Target, a spore coat protein from Paenibacillus (possibly a single domain of it): MSDANQNSNEQSDFTKSNEDATQPVHLTQGEINALQKAILFLKFECEETESLLYSGSPLLNSVLEKVRDVSAFGEYAKELHSRPNEHAERFMRTKLERSYAEEIAPRERTEDQKIDILTSCMYPYPVK

Starting binder, an antibody Fv: VH: QVQLTESGPGLVAPSQSLSITCTVSGFSFSKSMMHWVRQPPGKGLEWLVVIDKNGYAAYNSALKSRLSISKDNSKSQVFLKMNSLQTDDTAMYYCARLGSKNYWGQGTTLTVSS VL: DIELTQSPATLSVTPGDSVSLSCRASQSINAYLHWYQQKSHESPRLLIKYASELESGIPSRFSGSGSGTDFTLSINSVETEDFGMYFCQQSLQVQATFGGGTKLEIK

A model of the two together, with the target as the first chain:
Amino acid sequence: MSDANQNSNEQSDFTKSNEDATQPVHLTQGEINALQKAILFLKFECEETESLLYSGSPLLNSVLEKVRDVSAFGEYAKELHSRPNEHAERFMRTKLERSYAEEIAPRERTEDQKIDILTSCMYPYPVK
Amino acid sequence: QVQLTESGPGLVAPSQSLSITCTVSGFSFSKSMMHWVRQPPGKGLEWLVVIDKNGYAAYNSALKSRLSISKDNSKSQVFLKMNSLQTDDTAMYYCARLGSKNYWGQGTTLTVSS
Amino acid sequence: DIELTQSPATLSVTPGDSVSLSCRASQSINAYLHWYQQKSHESPRLLIKYASELESGIPSRFSGSGSGTDFTLSINSVETEDFGMYFCQQSLQVQATFGGGTKLEIK
């Protein structure tokens, strides 16, 4: 990759393509629904503590937000998700407590750190 | 300042089709979910159909074979079509925005009679 | 399909009485239950949203409670303007369902 000759039109475009770049994907409403259901299952129905690797993922939370924005009745879903879900929160708190207890070398966490973890895992629902 | 106004034929013979228009002002129509709800004389409210901002619809399951909904964002209008009308389809027909911003039209009466 | 059953069908009261209207859902709807008032020859008017949140401009004598399957609309000291029909509506599903209504009438 030379700076000058590969920077005719193609090199300058490709030089920027790896920073925060998005790739378009064409999904049906059925595929969008399946993706949302899979993420929500990992968060709020899967009891295995390994699911927490995905439940707290900022990238999967971003995917969930983006697909909801284009899904059928996505604004309706946003309204439902904007309200607390006591059952989902109890489920997630229990799963997190089991994960902490399973750690071979328990870490000390501040209350703020625990709240941050819970908040990321609970998306799209608010905490408390 | 919000206004929802239904306009329809008033009187229709059995077996024919209904077309009703709701014209909206005072809120962002293109970003809103719009509902149709009917009320037979002296009876309760019956939800019919909803259309989302992107044109996806959900229908009352008992009536879905006879209903269709569409909209025109440029005119801020939502349209209800109902086929195979019978006398028990006689009702007041409302368009509405349901949810945190809750608005109803005044309704338009449909009478299905010979 | 979520069914909403309202009871009683009719309540006859004297102005000044306090009353409670019931709405029961066929399955849990969390707090996604809303109450409407409809006076003769008028469109429905939202009173209470999300089971207990009073809509702006609605008098504080109206209140709502409940969660899950059992919901109550309460009117403290009924006024003459309160007579009419009352409907509950669920929004857990996009396919909305209304209850059959309770008529509040003067005794």

The site comprises the target's helical residues Gln29, Val70, Glu75, Tyr76, Glu79, Leu80, Ser82 and Glu86, and its loop residues Ser71, Ala72, Phe73, Arg83, Pro84 and Asn85. Binder residues are marked HC (heavy chain) or LC (light chain) and numbered sequentially along each chain; unmarked residues belong to the target.

All structures and outcomes here are computed, with binding predicted from a model's interface score rather than measured. Each mutant is compared with the parent sequence, meaning the best design up to that point.

The first mutant combines HC D52I, HC Y56M and LC S91Y. In CDR-H2, HC Asp52 lies against Phe73 and hydrogen-bonds to its backbone, while HC Tyr56 rests on Gln29 and Ala72. In CDR-L3, the LC Ser91 backbone bonds to Tyr76. The mutant is far inferior by the score and has no reliable pose. Isoleucine cannot make the aspartate's side-chain bond, which is one plausible cause.

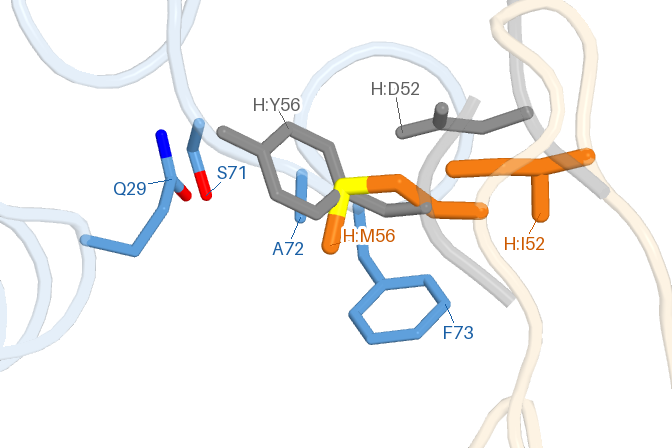
HC D52I and HC Y56M near Gln29, Ala72 and Phe73, with old side chains gray, new ones orange and target residues blue. Here and below, any dashes link polar atoms that lie close in one sampled model; the description keeps to bonds found in a majority of the models.

Next come HC V50K, LC S91F and LC Q93L. HC Val50 contacts Phe73, and LC Ser91 and LC Gln93 both bond to Tyr76 through their backbones. Binding is predicted to weaken sharply, and the model cannot place the Fv with confidence. Burying a lysine charge beside Phe73 may be costly, though the mutations are not separated.

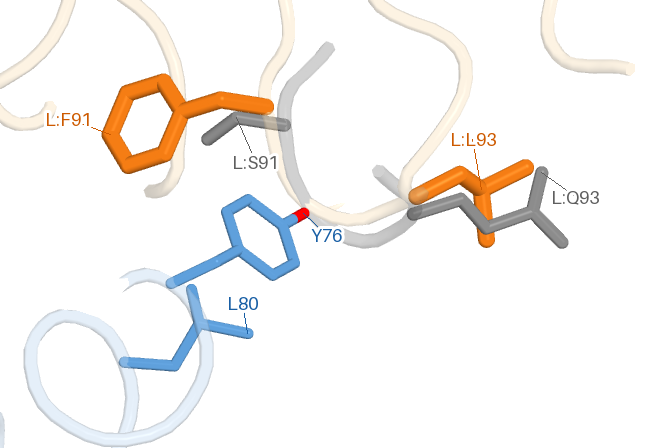
LC S91F and LC Q93L beside Tyr76 and Leu80.

HC V50P is then paired with LC S91F, again changing a Phe73 contact and a backbone partner of Tyr76. The result is computed to be about neutral, and the parent sequence stays. HC Pro50 still meets Phe73, and LC Phe91 keeps the backbone bond while reaching Leu80, but HC Ser100 loses its backbone bond to Glu79. Since phenylalanine is tolerated here, the preceding loss more likely involves HC V50K or LC Q93L.

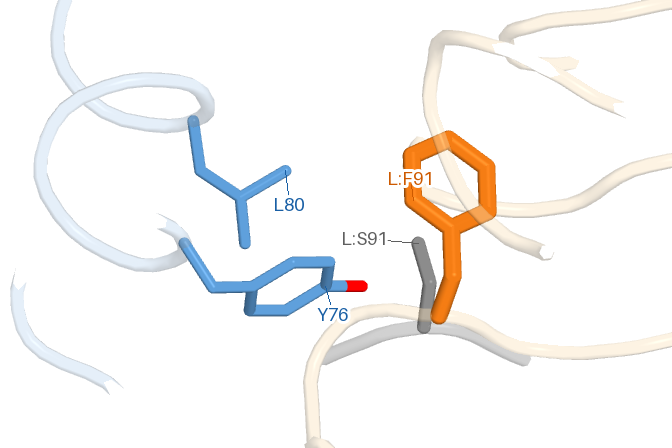
LC S91F near Tyr76 and Leu80, with the old binder superposed on the new pose.

HC N54Q and HC G99R replace residues that only graze the target, at Val70 and Glu79 respectively. This mutant is superior by the score and becomes the parent sequence. HC Gln54, one methylene longer than asparagine, hydrogen-bonds to the backbones of Val70 and Ser71. In CDR-H3, HC Arg99 lies against Glu79, bringing positive charge to an acidic residue. Added reach probably helps, at either position or both.

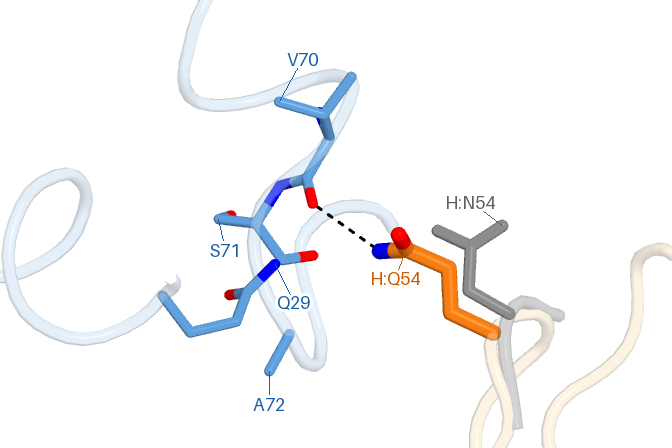
HC N54Q with Gln29, Val70, Ser71 and Ala72.

The following mutant carries HC Q54D, HC A58K and LC Y32D. HC Gln54 makes the backbone bonds just described, HC Ala58 touches Phe73, and LC Tyr32 in CDR-L1 covers Leu80 and bonds to its backbone. Predicted binding is essentially unchanged, so none is kept. HC Lys58 still meets Phe73, but HC Asp54 has no stable contact and LC Asp32 hardly reaches Leu80. The HC Lys53 salt bridge to Glu75 and the backbone bonds from LC Leu92 and LC Val94 to Tyr76 also go. The contacts do not explain why this costs so little.

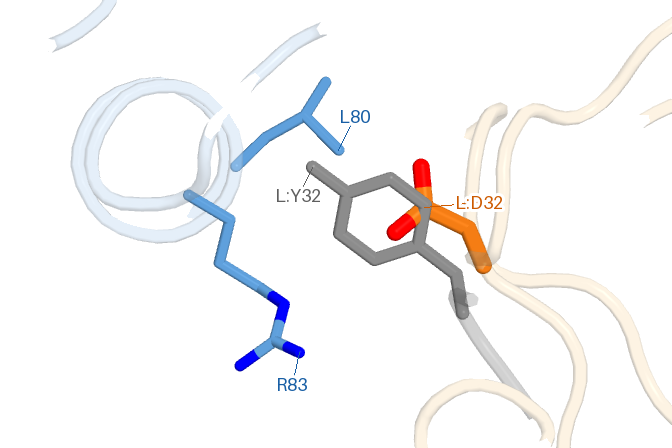
LC Y32D beside Leu80 and Arg83.

HC K53N, LC Y32H and LC L92G alter the salt bridge to Glu75, the ring on Leu80 and a backbone partner of Tyr76. Together they are predicted to strengthen binding, and all three are carried forward. LC His32 gives up the hydrogen bond but lies against both Leu80 and Arg83. LC Gly92 keeps its backbone bond, although LC Val94 loses its own, and HC Asn53 only brushes Glu75. That salt bridge appears dispensable, and the smaller LC side chains may fit better.

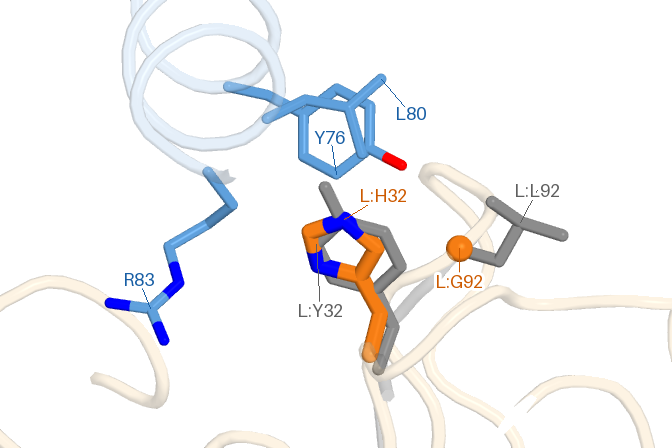
LC Y32H and LC L92G with Tyr76, Leu80 and Arg83.

Next are HC Y56F, LC Y50A and LC S91R. In this parent, HC Tyr56 hydrogen-bonds to Gln29 and rests on it and Ala72. LC Tyr50 in CDR-L2 bonds to Glu79 and lies against Arg83, and LC Ser91 has its backbone bond to Tyr76. The set is computed to be unfavorable. HC Phe56 adds Phe73 but drops the Gln29 bond, LC Ala50 touches only Arg83, and LC Arg91 keeps the backbone bond. HC Arg99 loses contact with Tyr76 and Glu79, so a poorer hold around Glu79 may be responsible.

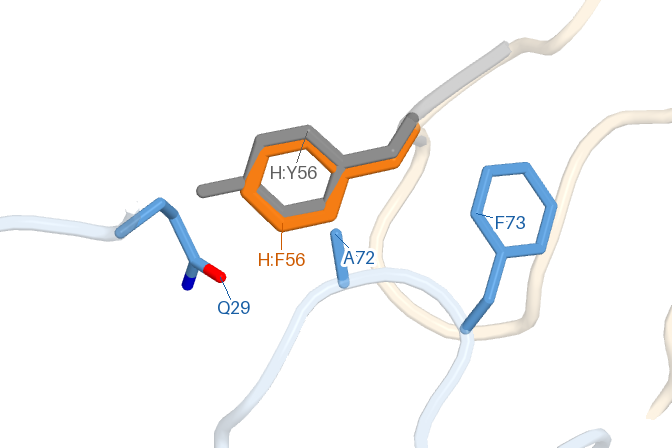
HC Y56F near Gln29, Ala72 and Phe73.

HC A58L, LC E53Y and LC Q93N change a Phe73 contact, a salt bridge to Arg83 and a backbone partner of Tyr76, respectively. By the score this mutant is much inferior, with no trustworthy pose. Losing the charge opposite Arg83 is one candidate cause. Size alone at HC position 58 is less convincing, since lysine was accommodated there.

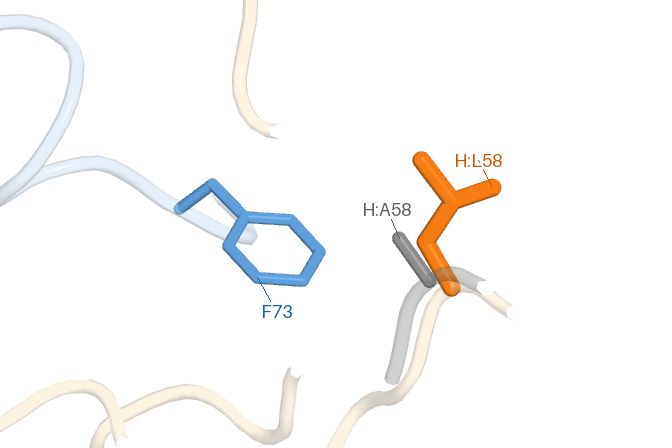
HC A58L beside Phe73, with the mutant superposed on the parent pose.

HC N53Y and HC S100W put aromatic rings where small polar residues skim Glu75 and Glu79. The model predicts a large weakening of binding and finds no dependable placement. One or both rings may be too bulky for these acidic parts of the site.

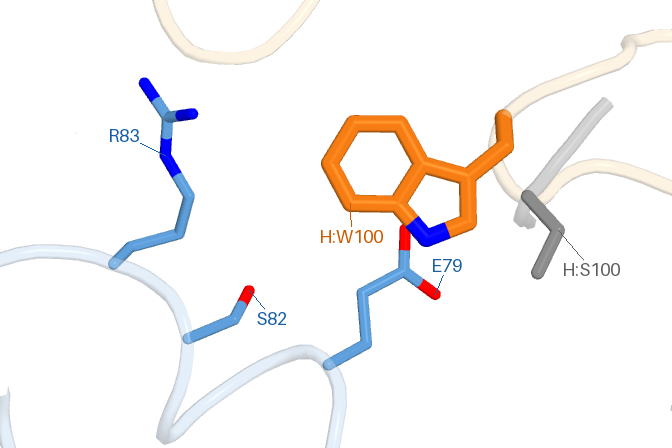
HC S100W near Glu79, Ser82 and Arg83, with the mutant superposed on the parent pose.

Another mutant joins HC N102D, LC A31L and LC Y50F. Neither HC Asn102 nor LC Ala31 has a lasting target contact, while LC Tyr50 bonds to Glu79 and lies against Arg83. The combination is computed to be favorable and becomes the parent sequence. LC Phe50 rests on Glu79 and Arg83, LC Leu31 lightly touches Arg83 and Pro84, and HC Asp102 stays clear of the target.

Elsewhere, LC Asn30 and LC His32 gain bonds to the backbones of Pro84 and Leu80, respectively. HC Tyr56 trades its Gln29 bond for contact with Phe73, and HC Arg99 leaves Tyr76. Glu79 now has a salt bridge with HC Arg99 and a hydrogen bond with LC Ser91. The gain may come from closer seating of CDR-L1, but no single mutation can be credited.

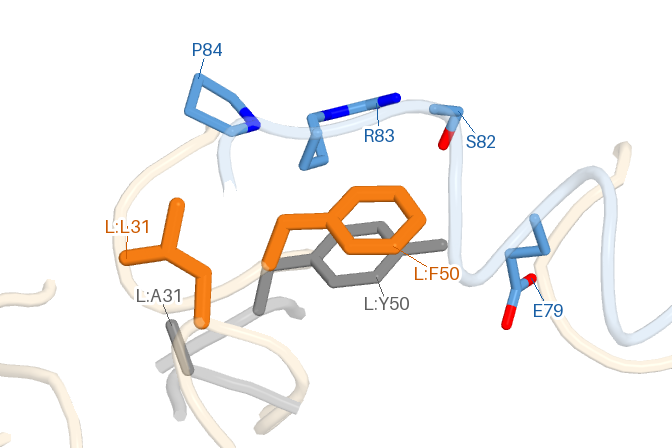
LC Y50F and LC A31L with Glu79, Ser82, Arg83 and Pro84.

HC Y56L and HC R99I replace the ring spanning Gln29, Ala72 and Phe73 and the arginine paired with Glu79. The mutant is inferior by the score. HC Leu56 reaches only Ala72, HC Ile99 scarcely meets Glu79, and the LC Ser91 bond to Glu79 disappears. Both the reduced coverage and the missing charge probably matter.

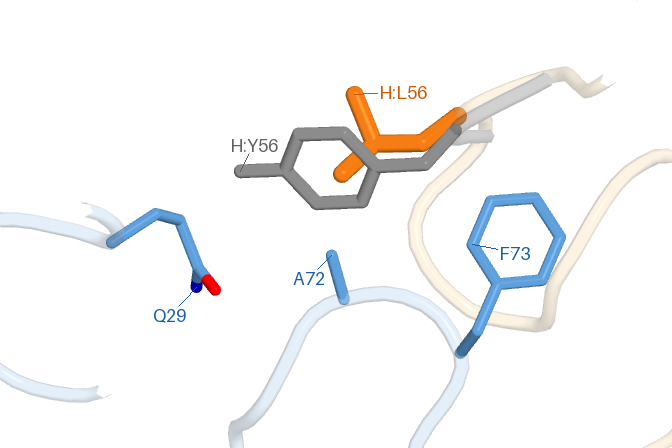
HC Y56L near Gln29, Ala72 and Phe73.

With HC N53T and HC R99F, a glancing contact on Glu75 changes along with the Glu79 salt bridge. Predicted binding weakens. HC Thr53 settles against Glu75 and HC Phe99 against Tyr76, but Glu79 loses the salt bridge, the LC Ser91 bond and its contact with LC Phe50. The new packing seems a poor exchange for those interactions.

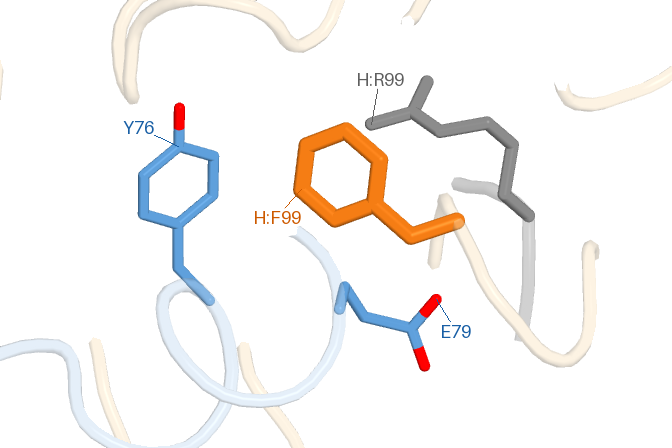
HC R99F beside Tyr76 and Glu79.

HC A57M and LC V94F enlarge an alanine at the edge of Phe73 and a valine that sits against both Phe73 and Tyr76. The pair is computed to be strongly unfavorable, and the pose is uncertain. A further ring may not fit beside the two target aromatics, although the methionine could also contribute.

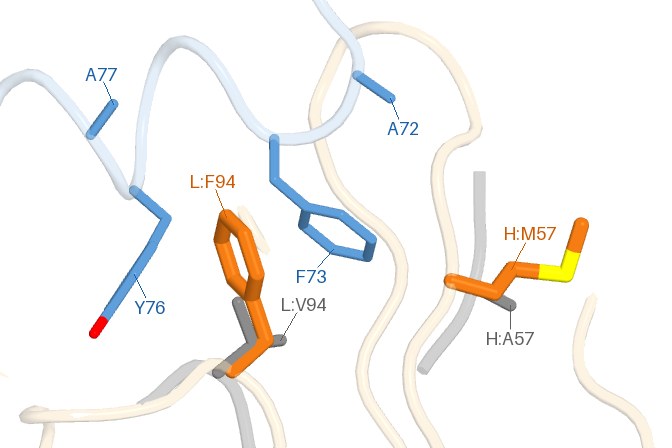
LC V94F and HC A57M near Ala72, Phe73, Tyr76 and Ala77, with the mutant superposed on the parent pose.

LC G92L and LC V94L restore leucine at a backbone partner of Tyr76 and lengthen the valine on Phe73 and Tyr76. This mutant proves inferior by the score. Both leucines make backbone bonds to Tyr76, and LC Leu94 keeps the aromatic contacts. However, the bonds from LC His32 to Leu80 and LC Ser91 to Glu79 are lost, suggesting that bulk in CDR-L3 shifts neighboring residues.

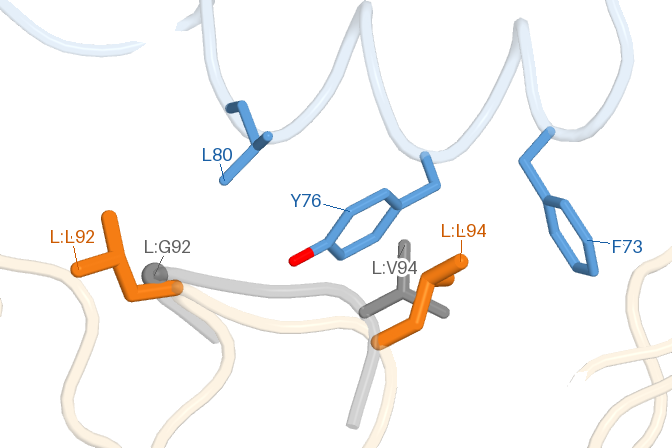
LC G92L and LC V94L with Phe73, Tyr76 and Leu80.

HC D52N, HC R99E and LC N30R change the residues that bond to the Phe73 backbone, pair with Glu79 and bond to the Pro84 backbone, respectively. Binding is predicted to be far weaker, and no credible pose emerges. Repulsion between HC Glu99 and Glu79 is a likely contributor, though either backbone contact may also suffer.

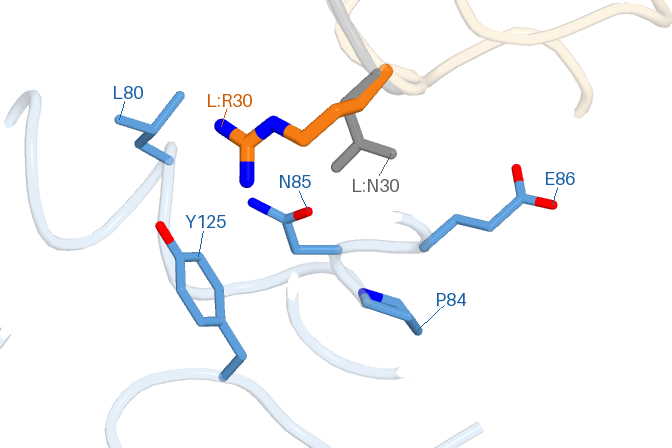
LC N30R near Leu80, Pro84, Asn85 and Glu86, with the mutant superposed on the parent pose.

HC M33Q and HC R99L replace the CDR-H1 methionine lying across Phe73, Glu75 and Tyr76 and the salt-bridge partner of Glu79. The computed effect is unfavorable. HC Gln33 retains only Tyr76, and HC Leu99 touches Glu79 without offsetting its charge. HC Ser100 gains a bond to Glu79 as LC Ser91 loses one, which apparently does not make up for the lost packing and salt bridge.

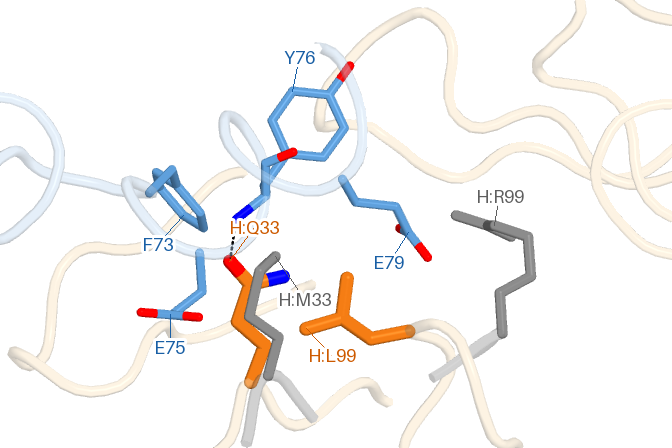
HC M33Q and HC R99L with Phe73, Glu75, Tyr76 and Glu79.

HC Y56R and HC R99V change the ring on Gln29, Ala72 and Phe73 and the arginine at Glu79. The score places this mutant as inferior to the parent sequence. HC Arg56 contacts only Ala72, HC Val99 rests on Glu79, and HC Ser100 again replaces LC Ser91 as a hydrogen-bond partner of Glu79. Lost ring coverage and lost charge pairing are the probable reasons.

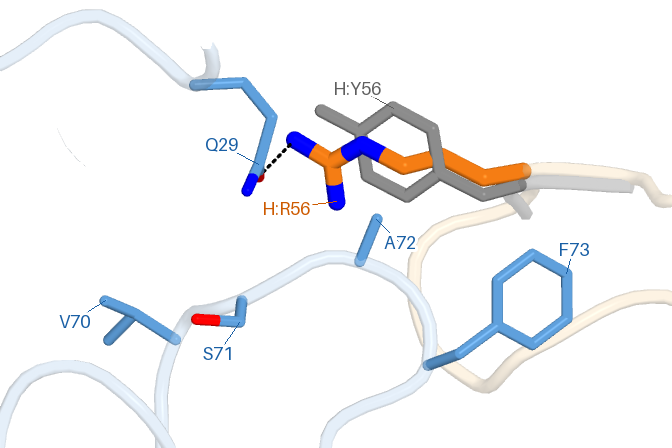
HC Y56R near Gln29, Val70, Ser71, Ala72 and Phe73.

The best design carries HC K53N, N54Q, G99R and N102D, with LC A31L, Y32H, Y50F and L92G. It is far superior to the start by the score, and its interface is predicted with confidence.

Final sequence: VH: QVQLTESGPGLVAPSQSLSITCTVSGFSFSKSMMHWVRQPPGKGLEWLVVIDNQGYAAYNSALKSRLSISKDNSKSQVFLKMNSLQTDDTAMYYCARLRSKDYWGQGTTLTVSS VL: DIELTQSPATLSVTPGDSVSLSCRASQSINLHLHWYQQKSHESPRLLIKFASELESGIPSRFSGSGSGTDFTLSINSVETEDFGMYFCQQSGQVQATFGGGTKLEIK

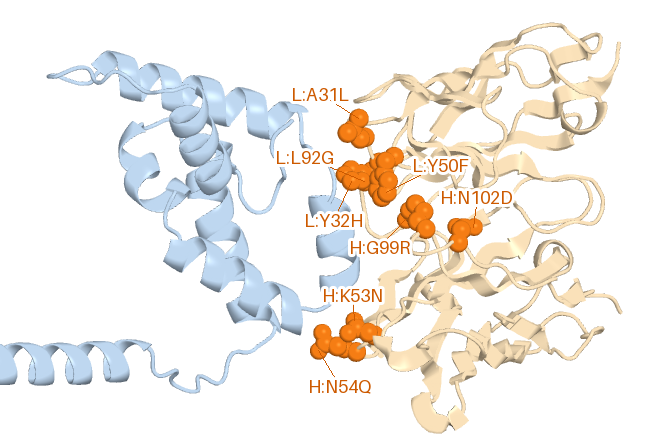
The final complex, with the target pale blue, the binder pale orange and side chains that differ from the start as orange spheres.

The predictions favor a close, largely nonpolar fit around Phe73 and Tyr76, supplied by HC Met33, Val50, Tyr56 and Ala58 and by LC Val94. Next to this, HC Asp52 and HC Gln54 offer polar groups to the backbone of Phe73, Val70 and Ser71. LC positions 91 to 93 hold Tyr76 through their backbones, with small residues favored at 91 and 92, although phenylalanine at 91 is tolerated in one mutant.

Glu79 is best served in the models by arginine at HC position 99, supported by LC Ser91. Every mutant that replaces this arginine is inferior, though each also carries another mutation. Around Leu80, Arg83 and Pro84, the favored arrangement is rings at LC positions 32 and 50, an acid at LC 53 and a hydrogen-bonding amide at LC 30. A salt bridge to Glu75 appears unnecessary.

The predictions argue against an acidic or nonpolar residue at HC 99, replacing HC Asp52 or HC Tyr56, enlarging LC Val94, placing lysine at HC 50, and adding large rings at HC 53 and 100 together. Because all mutations are tested in combination, these position-by-position preferences remain inferences.